# A minibinder interface on the SARS-CoV-2 macro domain

The target is a macro domain from replicase polyprotein 1ab of SARS-CoV-2. Its binding site comprises the N-terminal helix, a strand near the C-terminus and the neighbouring surface. The binder is a 63-residue protein with a short strand and three helices.

Target sequence: KIKACVEEVTTTLEETKFLTENLLLYIDINGNLHPDSATLVSDIDITFLKKDAPYIVGDVVQEGVLTAVVIPTKKAGGTTEMLAKALRKVPTDNYITTYPGQGLNGYTVEEAKTVLKKCKSAFYILPSI

Starting binder sequence: SPPPAFYEEKNLEEMYDRLMKENNIETDEELDRLLEEAIKEQPPKYQMALRIHFKAMREQARR

This is the structural model for those sequences.
């Protein structure tokens, strides 16, 4: 039953003690979501991301439960070290997020996972695609 | 025990298939309505995470 499935996921969140409403999003310098974040916010107002654009890599913008960080793409010359440096700018907290920089941004799952595991924050990772 | 610093959900396509099959659901619109009804019954502090989880499930299964 659908109710039982929803209750199972709730139990997983409780058992992992992953008690957060905070989302971590990945944006470009113009405030556009990278595709790896699109699933997280398909029904959420994200117009605040455009308000102060253009940004530089490592800029962080927050509104309510949403935190966005500007990440580099490999196409624009980004490296995993630059990605890690940008993510260190994100305030330490618990986040629901996706792996940064997958797909057209050029980072592998292994690279993204390595970078996130170096962060002090806790992450609940959902698939982006 | 302390919460894991890193949790990754991997079985969303299987979950989608099970929900559709076990409940005889034929459209994504009907599934979404039933999920929202069930999510509203959960404690408020989990509702946003639940909505995001099941939205990701739907997007992954949609391809």
């Amino acid at each position: 039953k659908i109710k039982a499935c929803v209750e199972e996921v709730t139990t997983t969140l409780e058992e992992t003690k992953f008690l957060t409403e905070n989302l971590l999003l990945y944006i470009d310098i113009n405030g556009n979501l990278h595709p790896d974040s699109a699933t997280l916010v398909s029904d959420i107002d994200i117009t605040f991301l455009k308000k102060d654009a253009p940004y530089i890599v490592g800029d962080v913008v927050q509104e309510g439960v949403l935190t966005a960080v500007v990440i580099p793409t490999k196409k624009a010359g980004g490296t995993t070290e630059m990605l890690a440096k940008a993510l260190r700018k994100v305030p330490t907290d618990n986040y629901i997020t996706t792996y940064p920089g997958q797909g057209l941004n050029g980072y592998t799952v292994e690279e993204a996972k390595t970078v996130l595991k170096k962060c002090k924050s806790a992450f609940y990772i959902l698939p982006s695609i | 025990s302390p919460p894991p610093a890193f949790y990754e959900e991997k079985n969303l396509e299987e979950m989608y298939d099970r929900l559709m099959k076990e409940n005889n659901i034929e459209t994504d619109e009907e599934l979404d309505r039933l999920l929202e009804e069930a999510i509203k019954e959960q404690p408020p502090k989990y509702q946003m995470a639940l909505r995001i989880h099941f939205k990701a499930m739907r997007e992954q299964a949609r391809r």

All structures and effects described here are computed predictions, and real binding may differ.

## The second helix and the strand pairing

The first mutant swaps binder Leu34 to Glu, in the second helix, where the leucine rests against target Ile2. I would call the swap neutral for predicted binding, and the starting design is retained. Glutamate still reaches Ile2, which suggests that its methylene groups can stand in for leucine here.

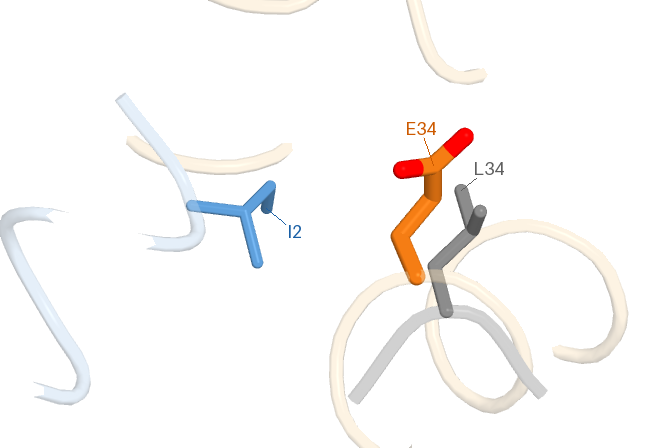
Binder Leu34 to Glu beside target Ile2, with the old side chain in gray, the new one in orange and the target in blue. These views use one predicted model apiece and draw its polar contacts as dashes; only those that persist from model to model count as bonds in the text.

On the binder's strand, Phe6 to Asp replaces a ring that lies against target Tyr99, Lys113, Leu116, Lys117 and Ile125. There is reason to expect binding that is neither stronger nor weaker, and the swap is not kept. Aspartate gives up those contacts but touches target Phe123 and hydrogen-bonds to its backbone, which may offset the loss.

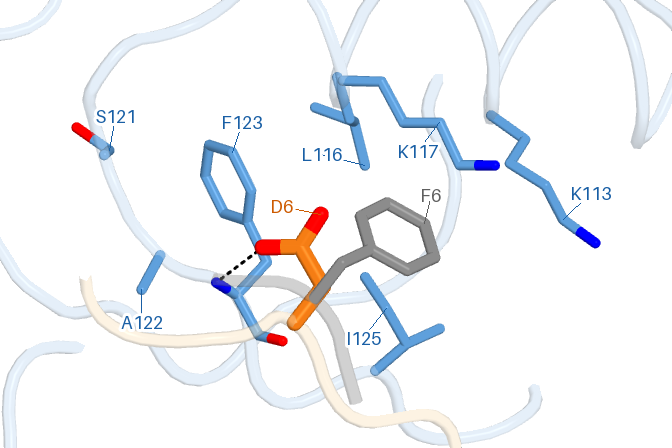
Binder Phe6 to Asp, with target residues including Lys113, Leu116, Lys117, Phe123 and Ile125.

Consider Ala38 to Gly, which removes a second-helix methyl group in contact with target Lys3 and Val6. Relative to the best design so far, predicted affinity is neither raised nor lowered, so alanine stays. Glycine only grazes those residues, implying that the methyl contributes little.

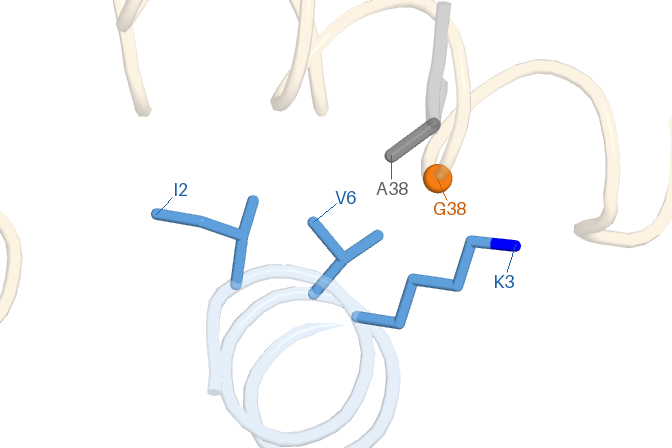
Binder Ala38 to Gly near target Ile2, Lys3 and Val6.

## The helical core and the adjoining strand

The next mutant alters all three binder helices through Leu19 to Phe, Ile39 to Leu and His53 to Trp. Leu19 touches target Ile2 and Cys5, Ile39 touches target Val6, and His53 touches target Val9. Introducing these swaps gives a decline in predicted binding, and they are discarded. The binder can no longer be placed reliably, so its new contacts are unknown. The larger rings may crowd the target helix, but no single swap can be blamed.

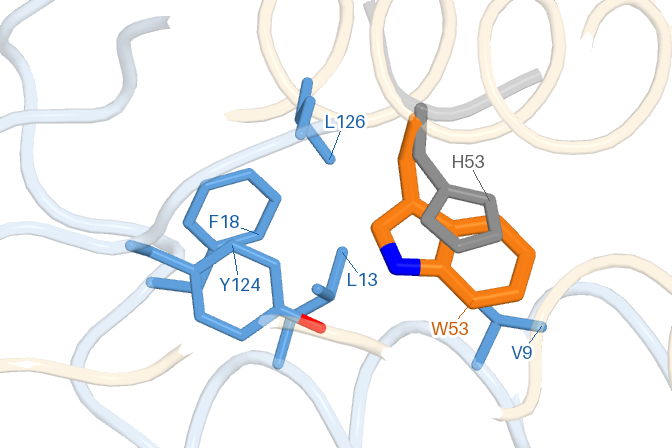
Binder His53 to Trp, with target Val9, Leu13, Phe18, Tyr124 and Leu126.

Another mutant combines Ala5 to Ile, Tyr7 to Phe and His53 to Phe. Binder Ala5 pairs with the backbone of target Phe123, while Tyr7 pairs with target Phe123 and Ile125 and contacts Thr12, Thr16 and Tyr124. Binder His53 meets target Val9. The computed affinity roughly equals that of the best design so far, which remains the starting sequence.

Binder Ile5 now contacts target Thr16 and Tyr124, Phe7 contacts target Thr12, Leu13 and Ile125, and Phe53 contacts target Val9 and Leu126. Nonpolar packing may compensate for the backbone hydrogen bonds lost at both strand positions.

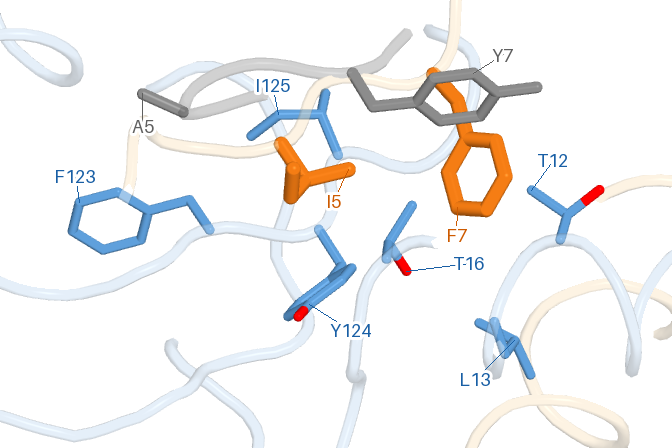
Binder Tyr7 to Phe and Ala5 to Ile, with the old binder overlaid on the new pose, near target Thr12, Leu13, Thr16 and Phe123 to Ile125.

## The edges of the interface

Near the end of the binder's third helix, Gln60 to Phe changes a residue that leans on target Pro127. Predicted binding by this mutant slightly surpasses that of the best design so far, and Phe60 is carried forward. The ring keeps the Pro127 contact, and aromatic faces often pack well against proline, a plausible source of the small gain. Elsewhere, binder Arg18 gains a salt bridge to target Glu8.

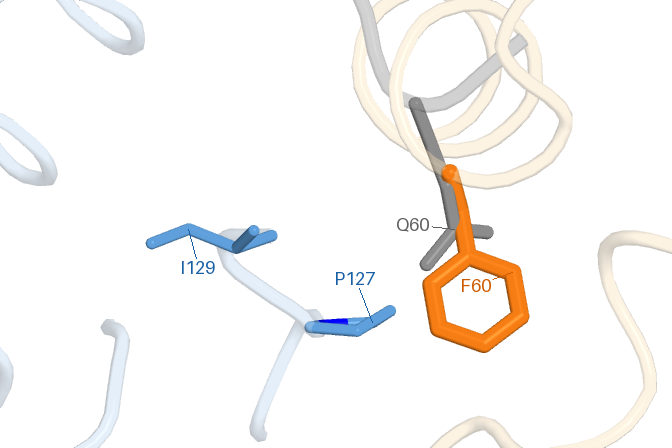
Binder Gln60 to Phe beside target Pro127 and Ile129.

On this new background, Ala5 to Val alters a strand residue that pairs with the backbone of target Phe123. I would judge it neutral for modelled binding, and it is not adopted. Valine preserves the pairing and adds contact with target Thr16. Although its branched side chain generally suits strands, the addition appears to count for little on its own.

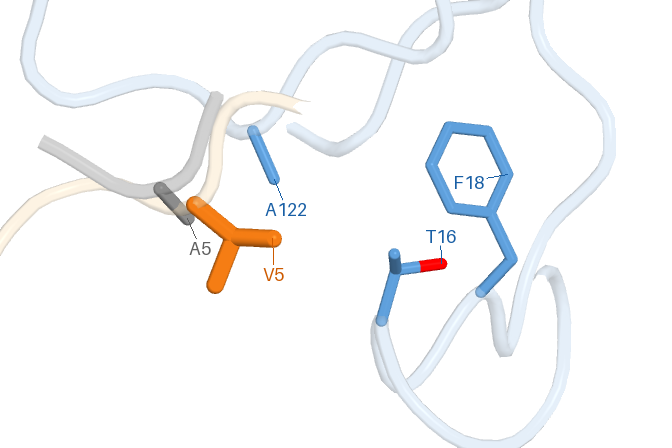
Binder Ala5 to Val, with target Thr16, Phe18 and Ala122.

Asn11 to Glu places a negative charge in the binder's first helix, at a position without steady target contact. Binding is expected to be about as strong as before, and the swap is set aside. Glutamate likewise finds no lasting partner, which probably accounts for the result despite some shifted contacts near the binder's N-terminus.

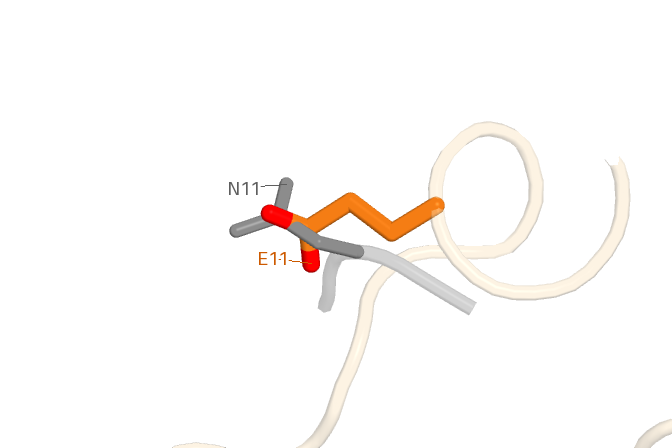
Binder Asn11 to Glu, with no target residue close enough to be drawn.

Consider next Glu59 to Ala, at a third-helix position touching target Thr39. Predicted affinity is essentially level with the best design so far, so glutamate remains. Alanine still touches Thr39, suggesting that this contact needs neither a charge nor a long side chain.

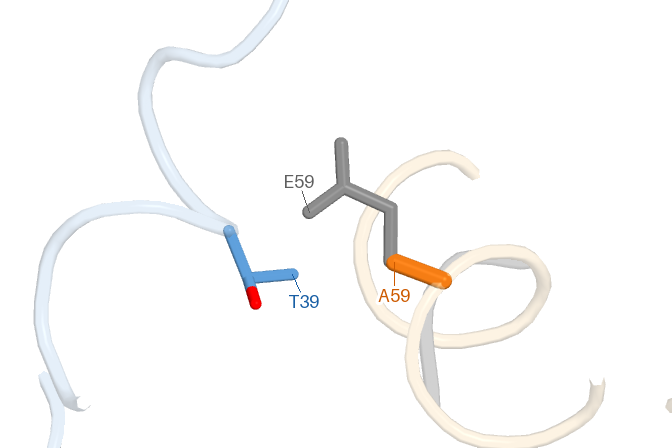
Binder Glu59 to Ala beside target Thr39, with the old binder overlaid on the new pose.

## The centre of the third helix

Phe54 to Leu replaces a binder ring that covers Cys5, Val6 and Val9 on the target helix. Introducing it brings a fall in predicted binding, and phenylalanine is retained. No dependable bound arrangement emerges for the mutant. Since leucine is also hydrophobic, the likely inference is that this patch requires the size or flat shape of the ring.

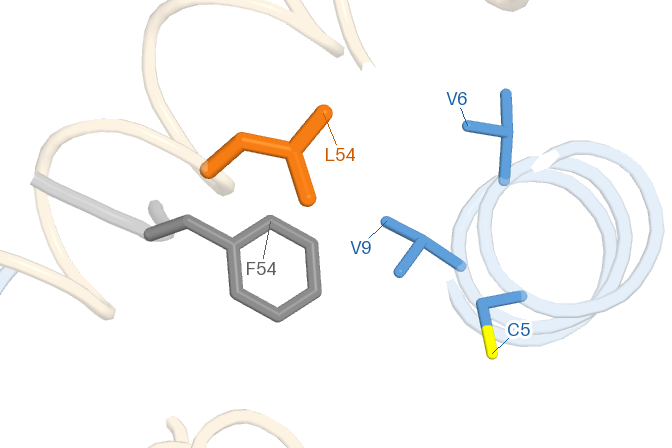
Binder Phe54 to Leu, with target Cys5, Val6 and Val9.

A further mutant combines Glu9 to Leu, Phe54 to Met and Ala56 to Thr. Binder Glu9 hydrogen-bonds to target Tyr124 and the backbone of Ile125, Phe54 covers the helical patch just described, and Ala56 meets target Leu126. The modelled affinity trails that of the best design so far, and none of the swaps is kept. The pose is again too uncertain to assign contacts. Loss of the ring would fit the Leu54 result, although the other swaps may contribute.

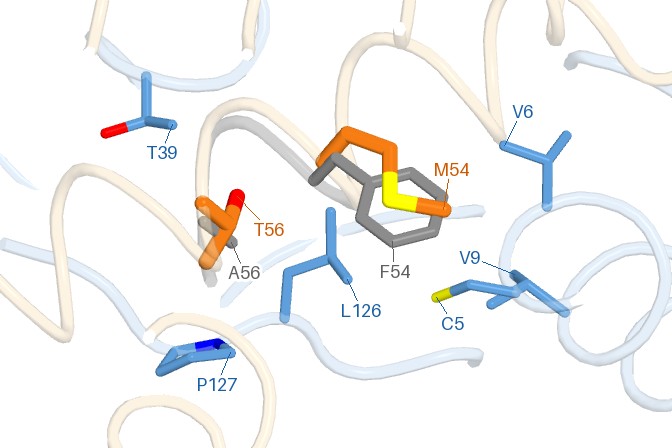
Binder Phe54 to Met and Ala56 to Thr, with target Cys5, Val6, Val9, Thr39, Leu126 and Pro127.

## The chain ends and the periphery

Pro4 to Ala, Ala5 to Val and Phe60 to His change both ends of the binder together. Pro4 only brushes target Ser121, Ala5 pairs with target Phe123, and Phe60 rests on target Pro127. Predicted binding slightly exceeds that of the best design so far, and all three swaps are carried forward.

Binder Ala4 makes only faint contact with target Cys119 and Ser121, while Val5 keeps the pairing and touches target Thr16 and Ala122. Binder His60 lies along target Pro127, Ser128 and Ile129 and hydrogen-bonds to the backbone of Pro127 and Ser128. A ring that also forms hydrogen bonds may suit this terminal loop. Val5 alone is predicted to be neutral, but the contributions within the combination cannot be separated.

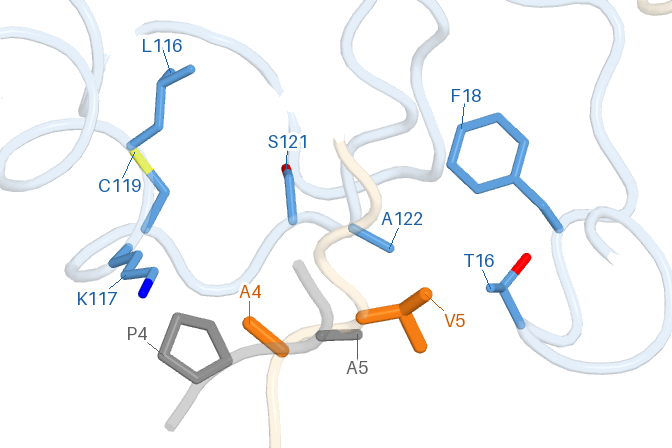
Binder Ala5 to Val and Pro4 to Ala, with target residues including Thr16, Phe18, Cys119, Ser121 and Ala122.

Asn11 to Ala returns to the first-helix position that lacks a steady target contact. I would call it a winner for predicted binding, and it is kept. Alanine has no regular partner either, so contacts at this position do not explain the gain. Elsewhere, binder Pro2 gains contact with target Lys120, Ser121 and Ala122, while some strand contacts disappear. Alanine may stabilize or reposition the start of the helix in a way that glutamate, tested on an earlier background, does not.

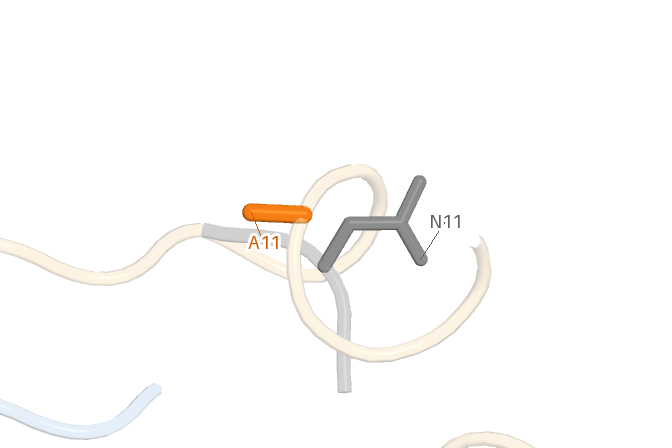
Binder Asn11 to Ala, with no target residue near enough to be shown.

Gln42 to Met alters a binder loop residue that touches target Val6 and hydrogen-bonds to target Thr10. There is reason to expect little change in binding, and glutamine stays. Methionine lies against target Val6, Glu7 and Thr10, apparently trading the hydrogen bond for packing of similar value.

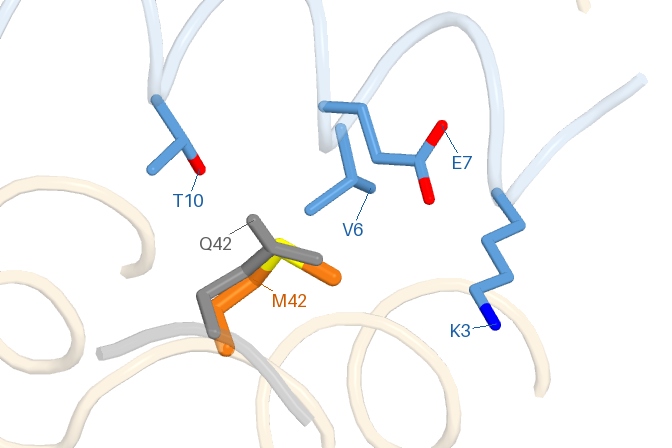
Binder Gln42 to Met, with target Lys3, Val6, Glu7 and Thr10.

## The interface as a whole

The best design overall carries Pro4 to Ala, Ala5 to Val, Asn11 to Ala and Gln60 to His. It is predicted to bind far better than the starting design, with moderate confidence in the modelled interface.

Final binder sequence: SPPAVFYEEKALEEMYDRLMKENNIETDEELDRLLEEAIKEQPPKYQMALRIHFKAMREHARR

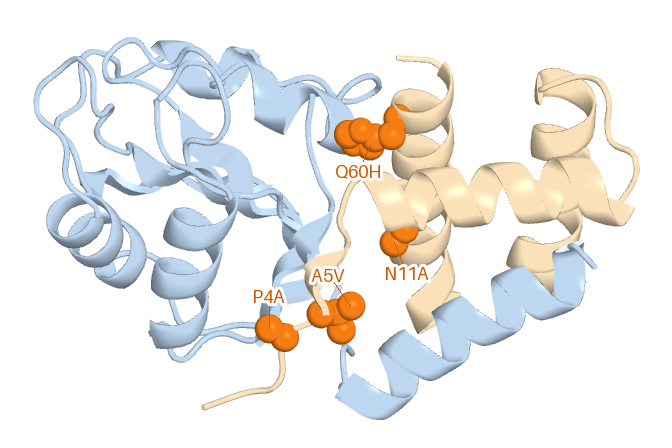
The final complex, with the target in pale blue, the binder in pale orange and side chains that differ from the start as orange spheres.

The predictions favor a binder that covers the target's N-terminal helix with nonpolar side chains while pairing with its C-terminal strand. Binder Leu19, Ile39, Leu50 and Phe54 line the surface formed by target Ile2, Cys5, Val6, Val9 and Leu13, with the clearest evidence supporting phenylalanine at position 54. Binder positions 5 and 7 supply backbone hydrogen bonds to the target strand, and this region tolerates varied side chains.

At the periphery, the predictions favor alanine at binder position 11 and, more modestly, a ring at position 60 against target Pro127, with histidine doing best in the company of Ala4 and Val5. Binder positions 6, 34, 38, 42 and 59 accept the swaps tested without benefit. The changes to avoid are replacing Phe54 with a smaller, nonaromatic side chain and introducing Phe19, Leu39 and Trp53 together.